Mutations at the interface of a nanobody with phosphoribosylglycinamide formyltransferase

A phenylalanine on a helix, next to a lysine–glycine–methionine–tyrosine loop, marks the site considered here on phosphoribosylglycinamide formyltransferase from Bacteroidota. The binder is a 120-residue nanobody (VHH). All structures and outcomes come from computation rather than experiment.

Target sequence: MKNLVLFASGSGSNAEKIIEHFKGSDQVRITHIYCNNPSAGIIQRAERLGVPCRVFDRESYKNGTVLKEVQSLRTDWIILAGFLWLIPADFVKAFPQRIVNIHPALLPKFGGKGMYGHFVHEAVVAAGEKESGITIHYVNEHYDEGATIFQSSFPVLPSDTPEDVAKKGQVLEHRDFPKVIESLVLPASS

Starting nanobody sequence: QVQLQESGGGLVQAGGSLRLSCAASGSISSILIMGWYRQAPGKQRELVAAIYSDGSIIYANSVKGRFTISRDNAANTVYLQMNSLKPEDTAVYYCNVRLADSWFEFPAYWGQGTQVTVSS

Modelled complex:
């Protein structure tokens, strides 16, 4: 049995797809959702899905309280599913090569500090890019993004708005992220 | 709350120049990104240029080489120097700031806009 914890800051649509993908699994269990935003849509979504949701604040994140909670759950993997805060070095040290993130662009393009959410898609459209996509990658303790695990792309049409790009990317996120997670956490079955 | 005060718009002949400025004030914790968007009649608002607190810059392809964005971090002010203006640059230009508040996904604030009109 592999125990996974999901971190989220927003609506939680990726978290829902991950939970649905592993529903009834005898190999993978989603034990908790951790959320840093008390107004986020994931909170109501977690209640509906029957997965415990821990809303935490900046102090408990920085002082190690959240990390100790996550360790007490016997967590094997941390999955960042639309989580927007930086991961502290003590998390990375406690879960080396066991923290995975999804980014709504084809890294290394359109990455880095502040390049998150809708702004990514605005930048893609402004730059006249012909394609965009998603990148799933490891998180490490340096300011650089960790090693890439998976990328998937889609065409950006001249008429696409940033919202159109976001919607196309979300289709890939929902399709690919649960499958990539399964391959990582259950390598004998991948 | 953050308030944005834009200035510098107006009417100019093609080939001319304008300099826009936008000062941010109010309850400001830290501004990560300052930028300019524009909206022409009948079109959607689009990103023109953005500048990070560390000086990193993004330009729309349509303005590269003609527009220069800069910021004064001490004054919380962003500038857009617009050279070699074309009639296609006619739009309402909006200032936008994005805070470095790690609590929320996109605490962004908008100015009311300033009209730029480029005559042929």
């Amino acid at each position: 049995m592999k125990n996974l914890v999901l971190f989220a800051s927003g609506s939680g649509s990726n978290a829902e797809k991950i939970i649905e993908h592993f529903k009834g699994s005898d190999q993978v269990r989603i034990t908790h959702i951790y959320c840093n935003n008390p107004s986020a849509g994931i909170i109501q979504r977690a209640e509906r899905l029957g997965v415990p949701c821990r809303v935490f604040d900046r102090e408990s994140y920085k002082n190690g309280t959240v990390l100790k909670e996550v360790q007490s759950l016997r967590t094997d993997w941390i999955i960042l599913a639309g989580f927007l805060w930086l991961i502290p070095a003590d998390f990375v040290k406690a879960f080396p090569q066991r923290i995975v993130n999804i980014h709504p662009a084809l890294l290394p393009k359109f990455g880095g500090k502040g390049m998150y959410g809708h702004f990514v898609h605005e930048a893609v459209v402004a730059a006249g890019e012909k394609e965009s996509g998603i990148t799933i990658h490891y998180v490490n303790e340096h300011y650089d993004e960790g090693a890439t695990i998976f990328q998937s792309s889609f065409p950006v049409l001249p008429s696409d708005t940033p919202e159109d790009v976001a919607k196309k990317g979300q289709v890939l996120e929902h399709r690919d992220f649960p499958k990539v997670i399964e391959s990582l956490v259950l390598p004998a079955s991948s | 709350q953050v308030q944005l005060q834009e200035s510098g718009g107006g009417l100019v002949q093609a080939g001319g120049s304008l300099r826009l400025s936008c000062a941010a004030s109010g309850s400001i914790s830290s501004i990560l990104i300052m930028g300019w968007y524009r909206q022409a009649p009948g079109k959607q608002r689009e990103l023109v240029a953005a500048i990070y607190s560390d000086g990193s810059i993004i330009y729309a392809n349509s303005v590269k080489g003609r527009f220069t964005i800069s910021r004064d971090n001490a004054a919380n002010t962003v500038y857009l120097q617009m050279n070699s203006l074309k009639p296609e640059d006619t739009a309402v230009y909006y200032c936008n700031v994005r805070l470095a508040d790690s609590w929320f996904e996109f605490p962004a604030y908008w100015g009311q806009g300033t009209q730029v009109t480029v005559s042929s």

Numbering is sequential along each chain, not by an antibody scheme, making that phenylalanine target Phe119. Each step mutates the working design, meaning the best design so far, and is compared with it.

1. Following I58Q in CDR2, the complex shows impaired predicted binding. Binder Ile58 rests against target Phe119, whereas the glutamine variant cannot be placed on the target with confidence. A polar amide is probably a poor substitute for hydrocarbon beside this ring. Ile58 stays.

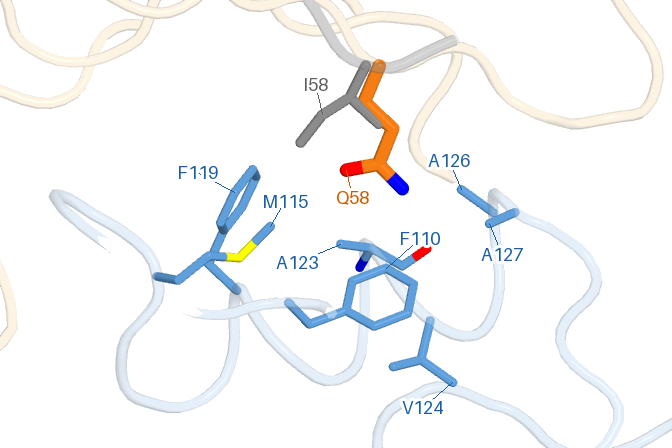
I58Q, with the old side chain gray, the new one orange, and target residues including Met115, Phe119 and Ala123 blue. The close-ups each come from a single predicted structure, whose polar contacts are dashed; a bond that most other predictions lack is treated as absent in the text.

2. The I33D/F106I variant, set against the working design, is predicted to be a weaker binder. Binder Ile33 in CDR1 lies against target Gly114 and Phe119, and binder Phe106 in CDR3 against target Tyr116 and Gly117. The variant has no reliable pose and is dropped. Burying a carboxylate beside Phe119 may be costly, but the effects of the two mutations cannot be separated.

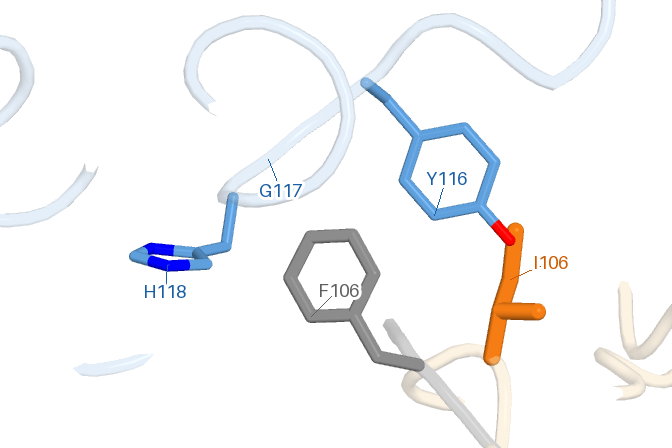
F106I, with the variant laid onto the earlier design's pose, beside target Tyr116, Gly117 and His118.

3. Carrying R98Y and D101E in CDR3, the modelled complex appears less stable than that of the working design. Binder Arg98 leans on target Phe119, and binder Asp101 forms a salt bridge with target Arg58. The mutations remove a cation from beside an aromatic ring and lengthen the acidic side chain. Either could matter, since the new pose is too uncertain to interpret, and neither is kept.

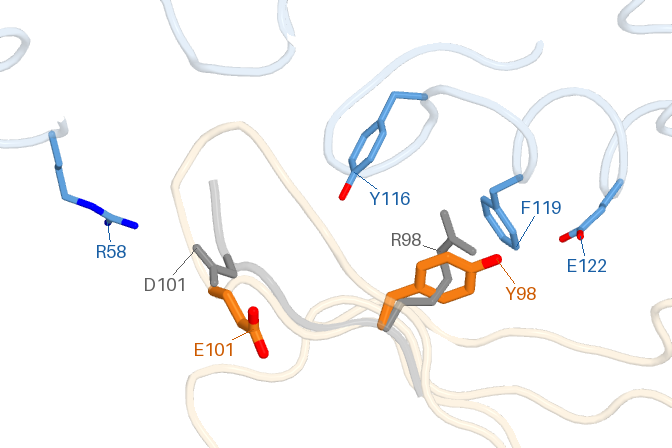
R98Y and D101E, laid onto the earlier design's pose, with target Arg58, Tyr116, Phe119 and Glu122.

4. E105W: predicted binding holds steady versus the working design. Binder Glu105 in CDR3 only grazes target Tyr116, while the tryptophan lies against target Leu84, Trp85 and Tyr116. The added nonpolar contact brings no evident gain, so Glu105 remains.

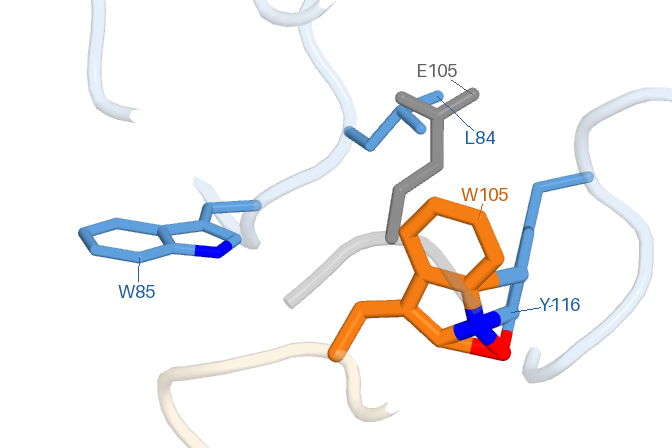
E105W, with the old binder laid onto the new pose, beside target Leu84, Trp85 and Tyr116.

5. The L32F/R98T variant is built from the working design and is computed to be the weaker binder. Before mutation, binder Leu32 in CDR1 contacts target Lys113 and binder Arg98 contacts target Phe119; afterwards, no dependable pose emerges. The pair is discarded. Both variants lacking Arg98 have fared worse, which suggests that its contact is useful, although each also carries another mutation.

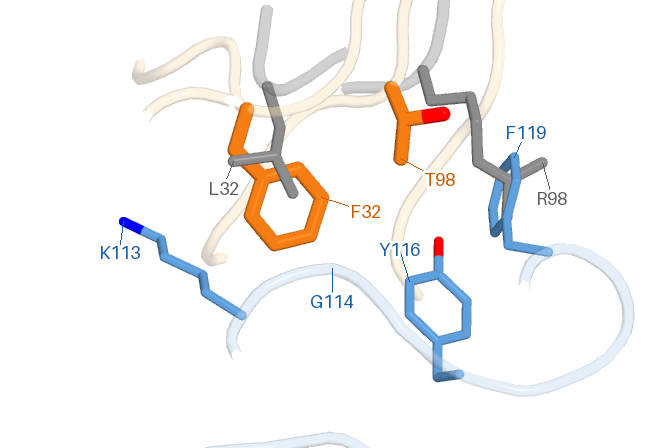
L32F and R98T with target Lys113, Gly114, Tyr116 and Phe119.

6. Following E105T, the complex shows essentially unchanged predicted binding. The binder trades a glancing contact with target Tyr116 for threonine packing against target Leu84. Together with step 4, this implies that position 105 accepts quite different side chains in the present pose. The working design keeps glutamate.

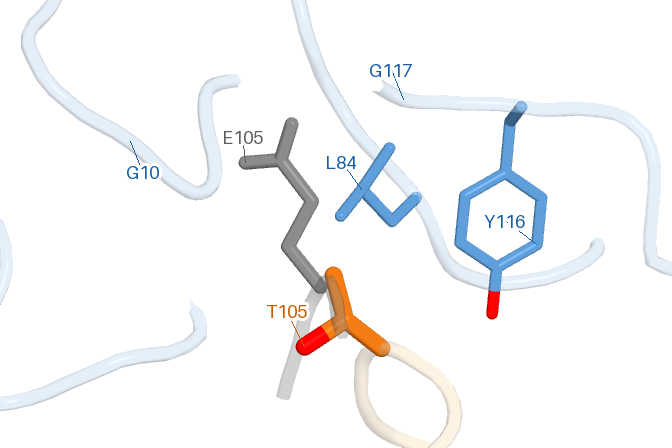
E105T with target Gly10, Leu84, Tyr116 and Gly117.

7. The D101S/S102T variant, set against the working design, is predicted to be an equivalent binder. In CDR3, Asp101 gives up its salt bridge to target Arg58, and position 102 loses a backbone hydrogen bond to target Trp85. The new serine and threonine merely brush target Tyr143 and Trp85, respectively. These polar links seem dispensable, perhaps because water competes for them. The mutations are not adopted.

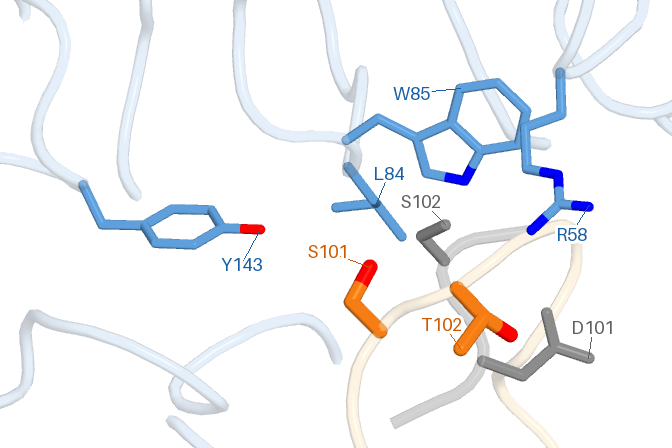
D101S and S102T with target Arg58, Leu84, Trp85 and Tyr143.

8. Carrying Y52W in CDR2, the modelled complex appears far more stable than that of the working design. Binder Tyr52 sits against target Gly114, whereas Trp52 packs against target Met115 and Phe119 and hydrogen-bonds to the backbone of Lys113. The indole probably suits this spot because it combines a broad nonpolar face with an NH donor. In CDR3, Trp103 also gains a backbone-to-backbone hydrogen bond with target Leu86, and Phe104 gains contact with target Lys62. This variant becomes the working design.

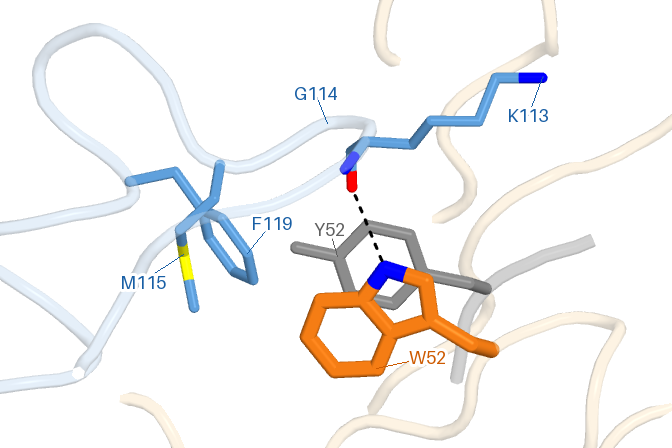
Y52W with target Lys113, Gly114, Met115 and Phe119.

9. L32V: predicted binding deteriorates sharply versus the working design. Valine still contacts target Lys113, so the local contacts do not explain the loss. Farther away, binder Leu47 loses contact with target Ala123, and binder Trp103 loses its hydrogen bond to target Leu86. The shorter, β-branched side chain may alter how the whole nanobody sits. Leu32 is retained.

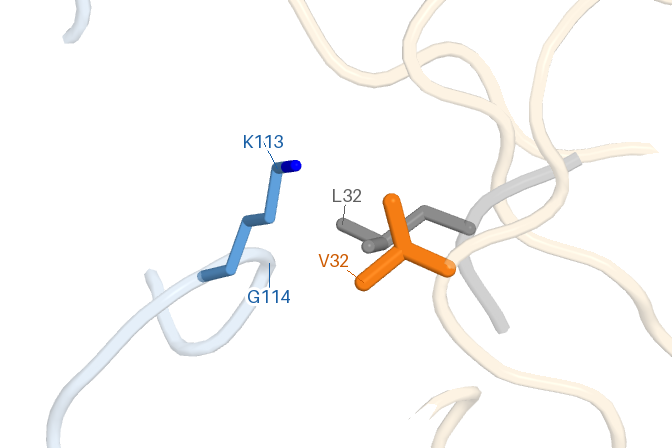
L32V with target Lys113 and Gly114.

10. The W103F variant, built from the working design, is predicted to bind neither more strongly nor more weakly. Like tryptophan, phenylalanine at this CDR3 position lies against target Lys62 and Pro88 and keeps the main-chain hydrogen bond with Leu86. A smaller aromatic ring apparently suffices in this pose. Trp103 stays.

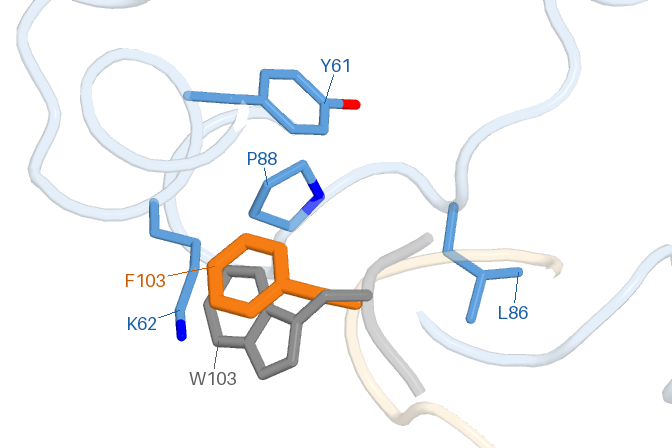
W103F with target Tyr61, Lys62, Leu86 and Pro88.

11. Following I58N and F104M, the complex shows greatly impaired predicted binding. Binder Phe104 nestles among target Arg58, Tyr61, Lys62 and Trp85, whereas methionine only skims target Ser9 and Asn37. The hydrogen bond from binder Trp103 to target Leu86 also disappears. Binder position 58 makes only light contact before and after, but step 1 suggests that an amide there could contribute to the loss. Both mutations are rejected.

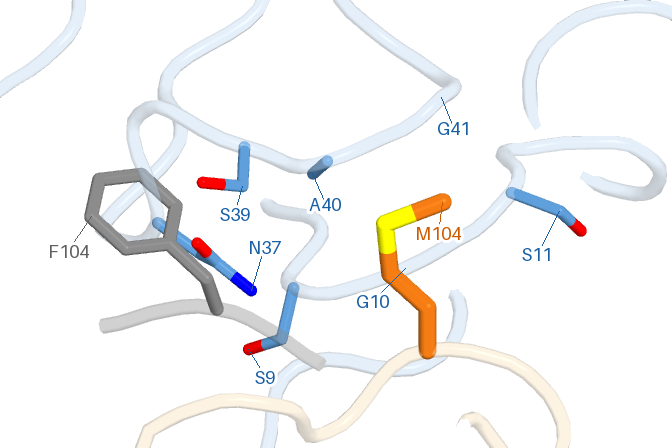
F104M, with the old binder laid onto the new pose, near target residues including Ser9 and Asn37.

12. The Y59T/F104G variant, set against the working design, is predicted to be a stronger binder. Position 59 in CDR2 remains in marginal contact with target Ala126 and Ala127. Glycine gives up the packing of binder Phe104 against target Arg58, Tyr61, Lys62 and Trp85, but neighbouring binder Trp103 leaves target Pro88 and takes up Arg58, Tyr61 and Trp85. Glycine plausibly supplies the room or flexibility for this exchange, although neither mutation is tested alone. Both enter the working design.

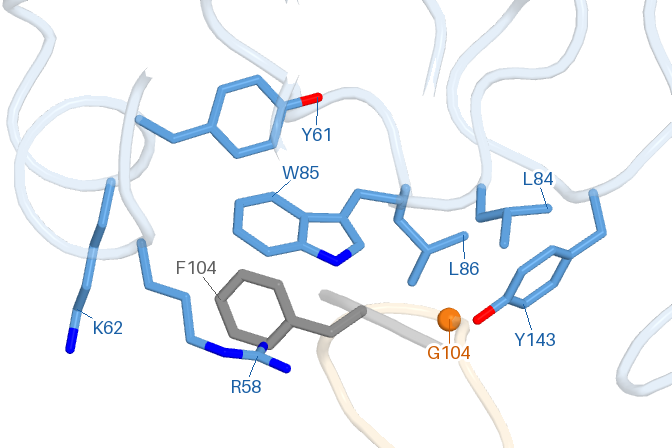
F104G with target residues including Arg58, Tyr61, Lys62 and Trp85.

13. Carrying I58W, the modelled complex appears far less stable than that of the working design. Binder Ile58 lightly touches target Met115 and Ala123. Tryptophan presses against target Ala123, Ala126 and Ala127, while binder framework residue Leu47 loses its contact with Ala126. The bulky ring may wedge the framework away from the helix. Ile58 is kept.

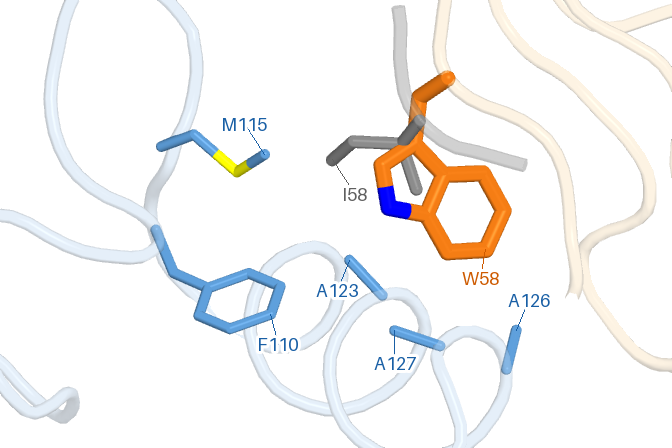
I58W with target Phe110, Met115, Ala123, Ala126 and Ala127.

14. L32Y with S102K: predicted binding falls far below that of the working design. Tyrosine preserves the contact of binder position 32 with target Lys113. Binder Ser102 scarcely reaches target Leu86, but its replacement puts a positive charge close to target Lys62. Repulsion is a plausible cause, though step 9 shows that position 32 can be sensitive even when its contact persists. Neither mutation is carried forward.

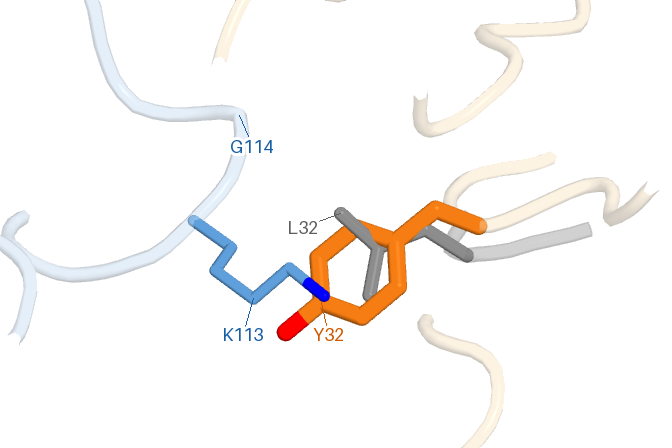
L32Y with target Lys113 and Gly114.

15. The T59I/S102L variant is built from the working design and is expected to bind about equally well. Binder position 59 still only grazes target Ala126 and Ala127, as position 102 does target Leu86. Extra hydrocarbon finds no new packing at these peripheral positions, and the working design is unchanged. The tolerance of leucine suggests that size at 102 does not alone explain step 14.

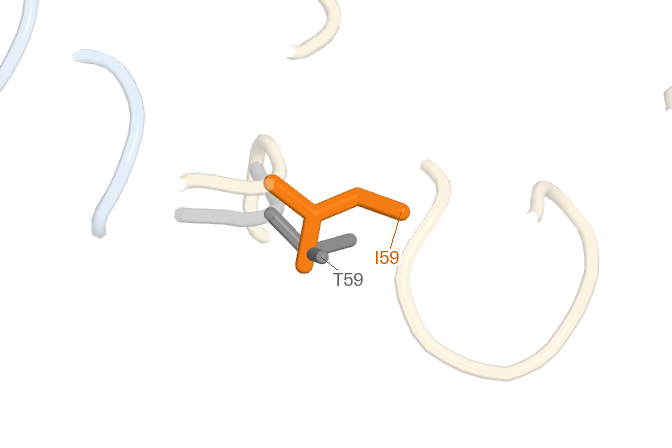
T59I, with no target residue close enough to be drawn.

16. Following F106Q, the complex shows about the same predicted binding. Binder Phe106 contacts target Lys113, Gly114, Tyr116 and Tyr143, while glutamine retains only Tyr116. Binder Leu47 also parts from target Ala123. The contacts do not explain why these losses cost so little. Phe106 remains.

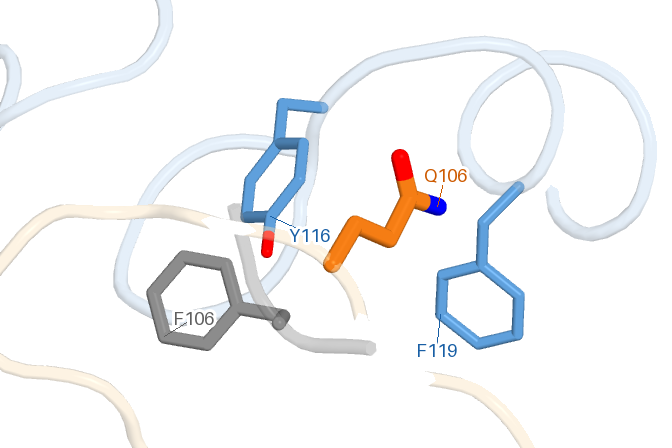
F106Q, with the old binder laid onto the new pose, beside target Tyr116 and Phe119.

The best design overall is that of step 12, which carries Y52W, Y59T and F104G and is predicted to bind far better than the starting nanobody.

Final nanobody sequence: QVQLQESGGGLVQAGGSLRLSCAASGSISSILIMGWYRQAPGKQRELVAAIWSDGSIITANSVKGRFTISRDNAANTVYLQMNSLKPEDTAVYYCNVRLADSWGEFPAYWGQGTQVTVSS

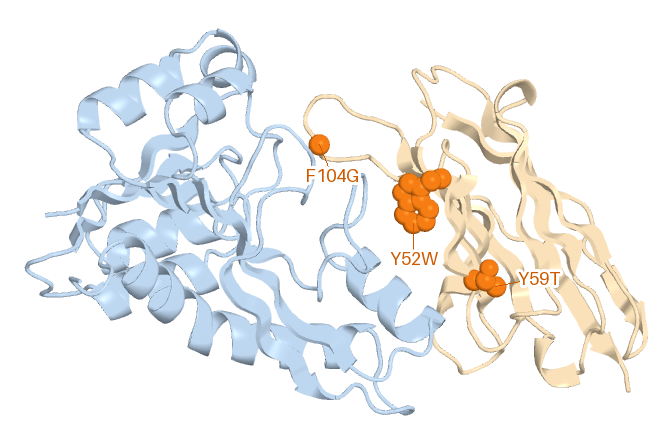
The final complex, with the target pale blue, the binder pale orange, and the side chains that differ from the start as orange spheres.

Around target Phe119 and the preceding loop, the predictions favor close, largely nonpolar packing. Tryptophan at binder position 52, which also hydrogen-bonds to the loop backbone, gives the only gain traced to a single mutation. Binder Ile33 and Arg98 share the Phe119 surface and are best retained, although they are replaced only in paired mutations. Binder Leu32 is preferred against target Lys113. Along the helix, binder Tyr37 hydrogen-bonds to target Glu122, and binder Leu47, Ala60 and Asn61 cover the patch formed by target Ala123, Ala126 and Ala127. Nearby, binder position 58 favors the moderate, hydrophobic isoleucine.

At the patch formed by target Arg58, Tyr61, Lys62 and Trp85, the predictions favor an aromatic ring from CDR3, best supplied by Trp103 with glycine beside it and a backbone hydrogen bond to target Leu86. Binder Glu105 ends with a salt bridge to target Arg58 and hydrogen bonds to Trp85 and Tyr116, so its earlier tolerance of mutation may no longer hold. Binder positions 59, 101, 102 and 106 accept some uncharged replacements. The predictions argue against valine at 32, an amide or bulky ring at 58 and, less certainly, a negative charge at 33 or a positive charge at 102.